Client: The target is Group-specific protein: MRSVQDALYNWLTIKTVAEARPDDSAAKETYLLFQNMVYEEHKLRNVEVEKNEEMYLITYEINGERKSARFPLEAIDCFLDQMNREPEKYK

The starting nanobody, numbered sequentially along its chain, is: QLQLVESGGGLVQAGGSMRLSCAASGTIKYLVVGWHRQAPGKQRELVAKIYLGKGDYDDSVKGRFTISRDNTKNTVYLQMNSLKVEDTAVYYCAASFGAFGEDAYWGQGTQVTVSS

Folding the sequences together gives this model.
């Protein structure tokens, strides 16, 4: 069973890619895959994302409790940054 | 809902070569795909992984194994050359987010047996 932390990491990472590449059907397909993990497998609700200069903060509800997860910006954004540096490799 | 199916395993003489395939039921373009192996009585270990076209290898196989991806077929390959008896194991394909938690999707495994 995948952990909530890993599910949120995957979901947030692909979310940034899919938003930056709206015509990329593979990014959208992957986003939906991890969204299903977050909402349907882990039963998270009311997932909200905030970003500041150092981190992403995700708040969510699980089993009636409000919880949070944090990720450094570079841990999430490095994927999209690499794609932007090598656009032909990720067409 | 992503399914992974390994194929290509079997019996091979030491010093020989073998190519494993991992066919995915959907896109793996944005996933980390890795090959793991588990020998009898041992823990499963990562052998090689591919992420955005870049392969990374365990030291025990570096220079002998090559991981690659065919984007049009949603398939990842492991080319294994100069095989040794210690390479004998069940080889598993896994796809993940690249984070250091559980891999998200696993294949059923394919047996590779290297005889002397």
């Amino acid at each position: 069973m995948r952990s909530v932390q890993d599910a949120l990491y995957n979901w947030l990472t692909i979310k940034t890619v899919a938003e930056a590449r709206p015509d990329d059907s593979a990014a959208k397909e992957t986003y939906l895959l991890f969204q299903n993990m977050v909402y349907e497998e882990h039963k998270l609700r009311n997932v909200e994302v905030e970003k500041n200069e150092e981190m992403y903060l995700i708040t969510y509800e699980i089993n009636g409790e409000r919880k949070s997860a944090r990720f450094p910006l570079e841990a999430i954004d490095c994927f999209l940054d690499q794609m932007n540096r090598e656009p032909e490799k990720y067409k | 809902q992503l399914q992974l199916v390994e194929s290509g395993g079997g019996l091979v003489q030491a010093g020989g070569s073998m190519r494993l395939s991992c066919a995915a039921s959907g896109t793996i373009k944005y996933l980390v795909v890795g090959w793991h192996r588990q020998a009898p009585g041992k823990q499963r270990e990562l052998v090689a992984k591919i992420y955005l076209g870049k392969g990374d290898y365990d030291d025990s196989v570096k220079g002998r194994f090559t991981i690659s991806r065919d984007n049009t077929k949603n398939t990842v390959y492991l080319q294994m050359n100069s095989l040794k008896v210690e390479d004998t194991a069940v080889y598993y394909c896994a796809a993940s987010f690249g984070a250091f938690g559980e891999d998200a999707y696993w294949g059923q495994g394919t047996q590779v047996t290297v005889s002397s």

Consultant: All structures and binding effects here are model predictions, so experiments could show something different.

Client: What happens with K29D, in the binder's CDR1?

Consultant: This variant is predicted to bind more weakly. K29 forms a salt bridge with target D24, despite lying near the positive R21. Aspartate keeps only the contact with target A26, and binder E102 loosens its hold on target M1 and R2. Pairing with D24 probably matters more than avoiding R21, so lysine stays.

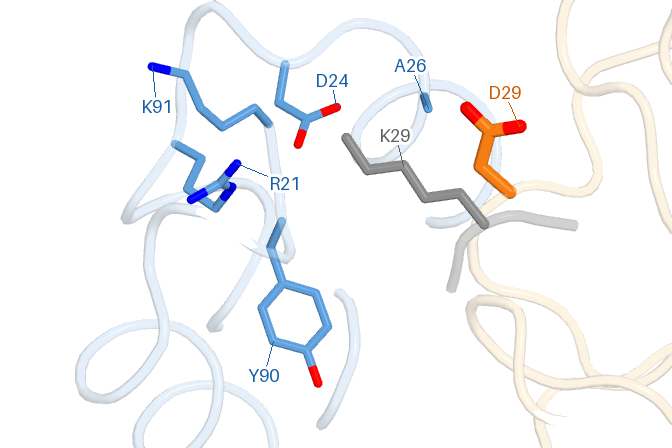
K29D beside target R21, D24, A26, Y90 and K91, with the old side chain gray, the new one orange and target residues blue. The close-ups each come from a single predicted structure, whose polar contacts are dashed; some don't hold up in repeat predictions, and the text doesn't count them.

Client: And Y30T, next door?

Consultant: It is predicted to be severely damaging. Y30 nestles among target I14, V17, A26, A27, T30, F79 and M83, and hydrogen bonds to R21 and D24. The threonine variant has no reliable modelled placement, so its contacts are unknown, but such a short side chain presumably cannot fill this site.

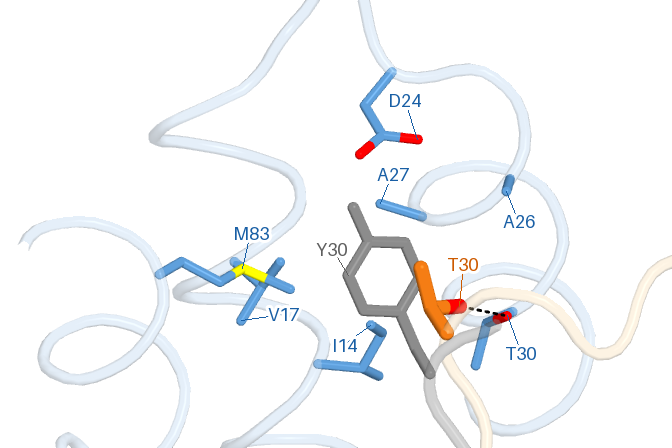
Y30T among target I14, V17, D24, A26, A27, T30 and M83.

Client: What about Y30F together with Y51W in CDR2?

Consultant: Weaker binding is predicted. Phenylalanine keeps a ring at 30 but loses the hydrogen bonds to target R21 and D24, along with contact to I14, T30 and F79. W51 touches target F79, as Y51 does. The missing hydroxyl at 30 is a plausible cause, though neither swap is isolated.

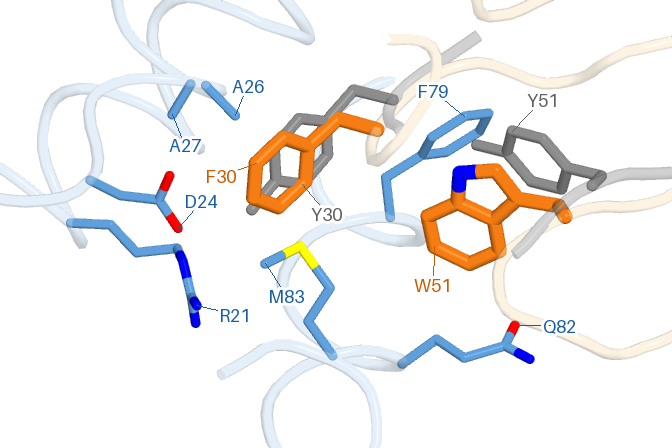
Y30F and Y51W with target R21, D24, A26, A27, F79, Q82 and M83.

Client: How does G98L, in CDR3, fare?

Consultant: That variant is predicted to bind more tightly, and it becomes the parent. Glycine has no lasting contact, whereas leucine rests against Y9 and T13 on a target helix, and its backbone hydrogen bonds to target N10. Covering that surface, perhaps with a less flexible loop, seems to outweigh losing the bond from binder Y30 to target R21.

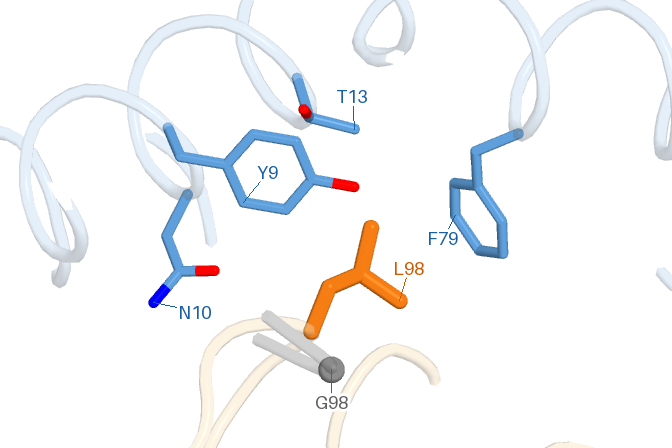
G98L near target Y9, N10, T13 and F79.

Client: On that parent, what do Y51A and the CDR3 swap D103S do?

Consultant: They are predicted to be tolerated, with no real gain, so neither is kept. Binder position 51 gives up its contact with target F79, and 103 its salt bridge with target R2. Both interactions look dispensable here; an exposed salt bridge often contributes little because water competes for the charges.

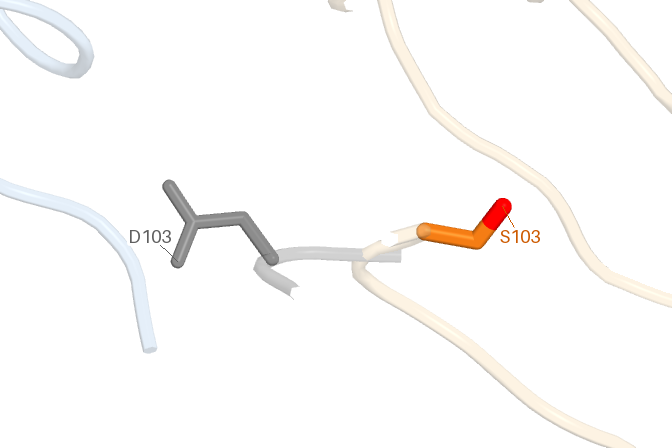
D103S, with the old binder overlaid on the new pose and no target residue near enough to draw.

Client: And F97I with A99N, both in CDR3?

Consultant: Predicted binding is about the same, and the parent stands. Isoleucine retains F97's contacts with target N10, T13, I14 and F34, missing only F79, while binder Y30 regains its bond to target R21. Position 99 just grazes the target either way. This suggests that 97 need not be aromatic.

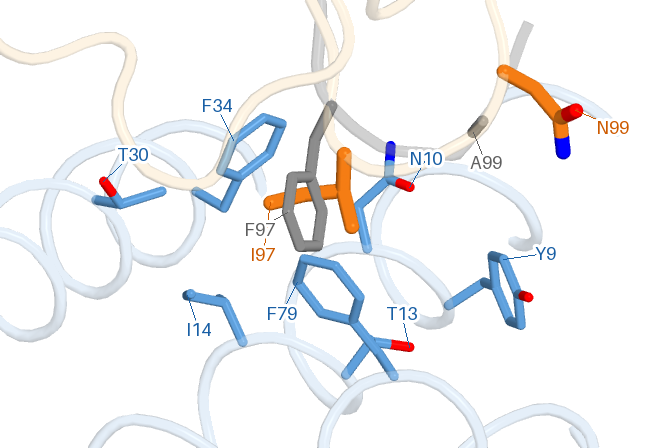
F97I and A99N with target Y9, N10, T13, I14, T30, F34 and F79.

Client: What if L98A is combined with F100H in the same loop?

Consultant: The pair is predicted to be neutral and is not carried forward. Alanine loses leucine's contacts with target Y9, N10 and T13. However, H100 settles against target Y9, where F100 only skims D6. One swap may be compensating for the other.

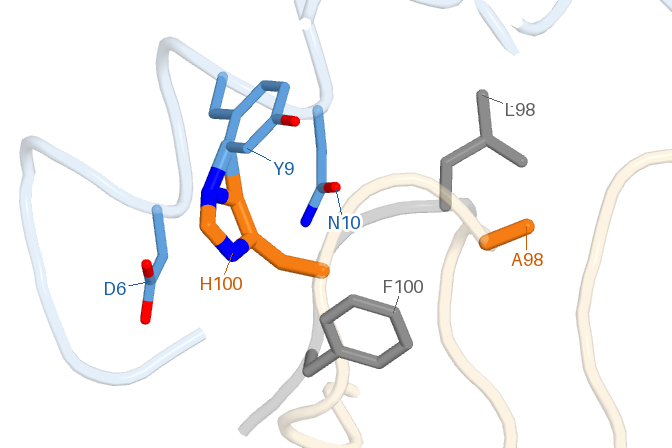
F100H and L98A near target D6, Y9 and N10, with the old binder overlaid on the new pose.

Client: How about L31Y in CDR1, plus D103Q?

Consultant: Together they are predicted to be damaging. L31 touches target F34, but tyrosine meets T30 instead. Q103 still lies against target R2, without the salt bridge. Since losing that bridge is tolerated in the D103S variant, suspicion falls on the larger ring at 31, though the pair cannot prove it.

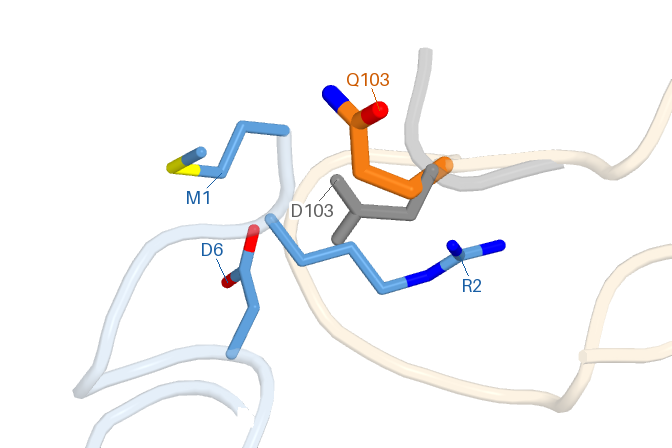
D103Q near target M1, R2 and D6, with the old binder overlaid on the new pose.

Client: What comes of L98G with F100M?

Consultant: This combination is predicted to bind more weakly. Glycine gives up target Y9 and T13 and the backbone bond to N10, while binder Y30 and L52 part from target F79. M100 reaches target Y9, as H100 does. Given the neutral alanine variant, glycine's flexibility may be part of the cost, but the partner swaps differ.

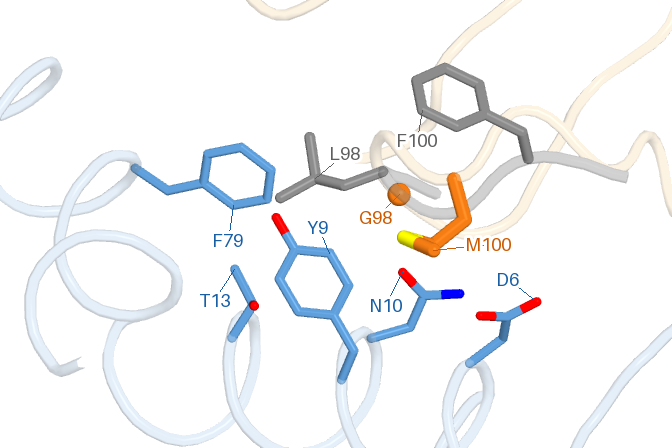
L98G and F100M with target D6, Y9, N10, T13 and F79.

Client: And F97W alone?

Consultant: The prediction is weaker binding. Tryptophan keeps target N10, T13, I14 and F34, even adding hydrogen bonds to T13 and the N10 backbone. Yet binder positions 97, 30 and 52 all lose target F79, and K29 loses a bond to the backbone of target Y90. The larger ring may nudge its neighbours out of place.

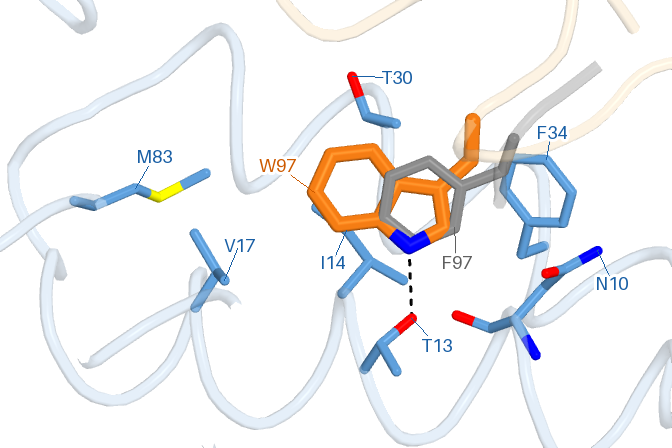
F97W among target N10, T13, I14, V17, T30, F34 and M83.

Client: What does L52D do in CDR2?

Consultant: It is predicted to be advantageous, and joins G98L in the parent. Leucine lies against target F79 and Y90; aspartate instead forms a salt bridge with target K89. Binder K29 loses its links to target D24 and Y90, and Y30 loses target I14. The new charge pair may outweigh those losses, or removing leucine's bulk may itself help.

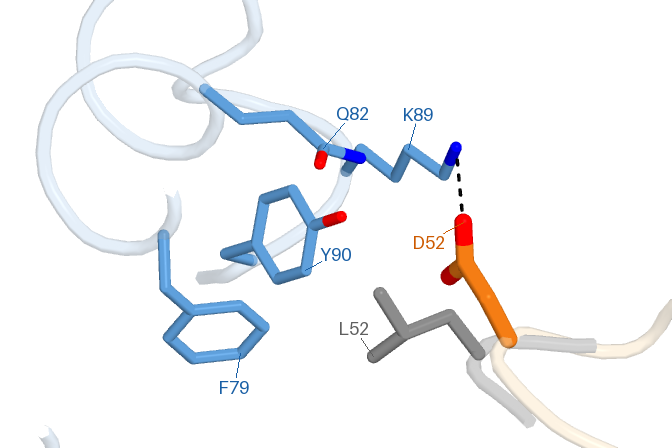
L52D beside target F79, Q82, K89 and Y90.

Client: From there, what about D52G with F97L?

Consultant: Tighter binding is predicted, making this the new parent. Glycine drops the salt bridge and only brushes target K89 and Y90. L97 keeps phenylalanine's contacts with target N10, T13, I14, F34 and F79, and its backbone gains a hydrogen bond to N10. Binder K29 recovers its bridge to target D24 and meets Y90, while Y30 gains target V17. Smaller side chains may let the loops seat better, but neither swap can take the credit alone.

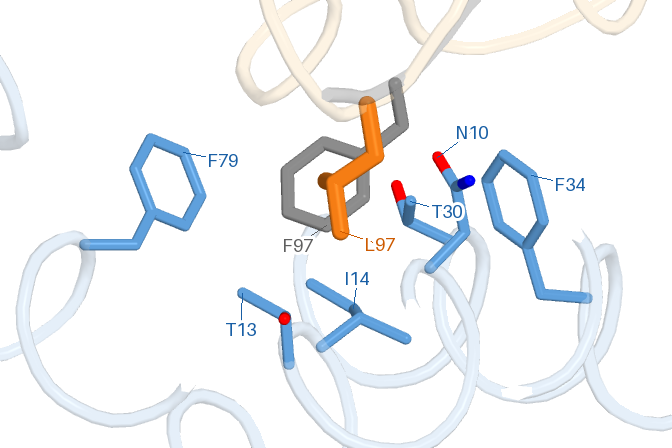
F97L among target N10, T13, I14, T30, F34 and F79.

Client: How do A104F and Y105W, at the end of CDR3, compare?

Consultant: They are predicted to be tolerated, leaving the parent unchanged. A104 touches target M1 and F34, whereas phenylalanine reaches R2, N10, F34 and M37. W105 sits more firmly than tyrosine against target L33 and F34. Meanwhile binder E102 lets go of target M1 and R2, which may cancel the added contact.

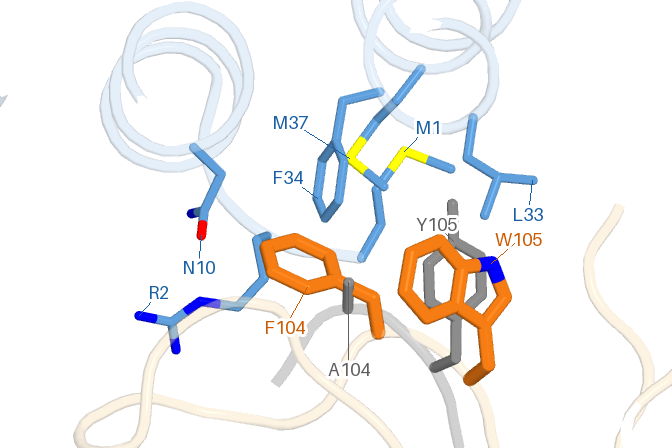
A104F and Y105W with target M1, R2, N10, L33, F34 and M37.

Client: And L31F, back in CDR1?

Consultant: That swap is predicted to be damaging. Phenylalanine keeps target F34 and adds T30, but binder L2 loses target L33, and binder K29 and Y30 lose target Y90. As the L31Y variant also suggests, a ring here may be too bulky for the surrounding residues to settle.

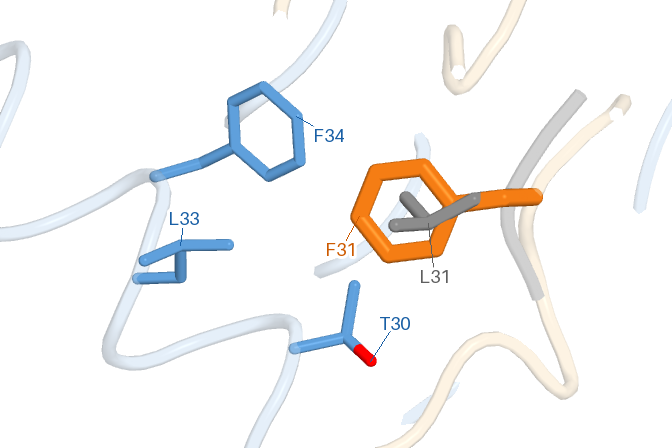
L31F beside target T30, L33 and F34.

Client: What is the effect of A104V?

Consultant: The variant is predicted to bind more weakly. Valine retains target M1 but loses F34. Binder K29 and Y30 again leave target Y90, and E102 leaves target M1. Size alone is an unlikely explanation, since phenylalanine is tolerated alongside Y105W; valine's branching close to the backbone may fit poorly.

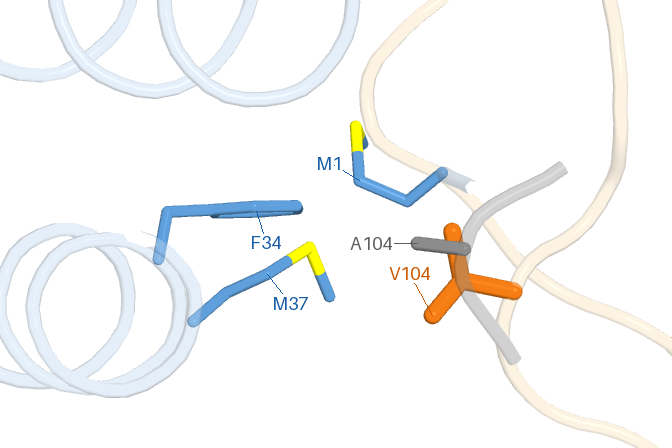
A104V near target M1, F34 and M37.

Client: What about T27S in CDR1, with Y51V?

Consultant: These swaps are predicted to weaken binding. Serine preserves the backbone hydrogen bond to target E29 and the contact with A26, but no longer nestles against E29. V51 meets target K89 and Y90, whereas Y51 has no stable contact in this parent. Binder K29 and Y30 lose target Y90. Either swap could be responsible.

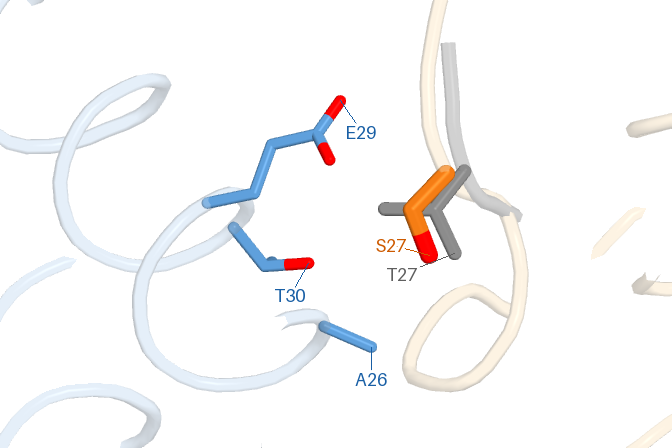
T27S beside target A26, E29 and T30.

Client: And Y51L by itself?

Consultant: It is predicted to be damaging. Leucine gains a contact with target F79 that tyrosine lacks here, but binder Y30 loses target Y90, and E102 loses target M1 and R2. The local contacts do not explain the result, so the cost may lie in those more distant shifts.

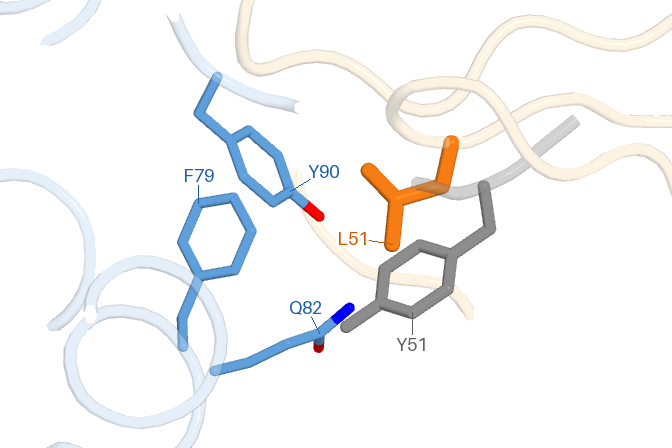
Y51L near target F79, Q82 and Y90.

Client: Which design comes out best overall?

Consultant: The one carrying L52G, F97L and G98L relative to the start. It is predicted to bind far more tightly than the starting nanobody, with a confidently modelled interface. Its sequence is: QLQLVESGGGLVQAGGSMRLSCAASGTIKYLVVGWHRQAPGKQRELVAKIYGGKGDYDDSVKGRFTISRDNTKNTVYLQMNSLKVEDTAVYYCAASLLAFGEDAYWGQGTQVTVSS

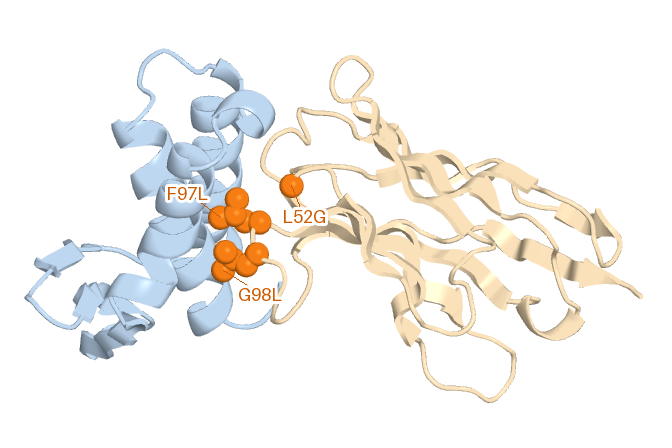
The whole final complex, with the target pale blue, the binder pale orange and side chains that differ from the start as orange spheres.

Client: So what does this target want from a binder?

Consultant: The predictions favor an interface carried by CDR1 and CDR3. In CDR1, that means tyrosine at 30, filling a largely hydrophobic site while hydrogen bonding to target R21 and D24. Around it belong lysine at 29 for target D24, leucine at 31 for target F34, and probably threonine at 27 for target A26 and E29.

In CDR3, they favor medium-sized hydrophobic side chains: leucine at 97 against target N10, T13, I14, F34 and F79, and leucine at 98 against Y9 and N10. Binder E102 and A104 help hold the target's N-terminus. In CDR2, aspartate at 52, or glycine there alongside L97, fares better than leucine.

They disfavor aspartate at 29, threonine at 30, aromatic rings at 31, leucine at 51, tryptophan at 97, glycine at 98 and valine at 104. An extra local contact often fails to improve predicted binding when established contacts elsewhere are lost with it.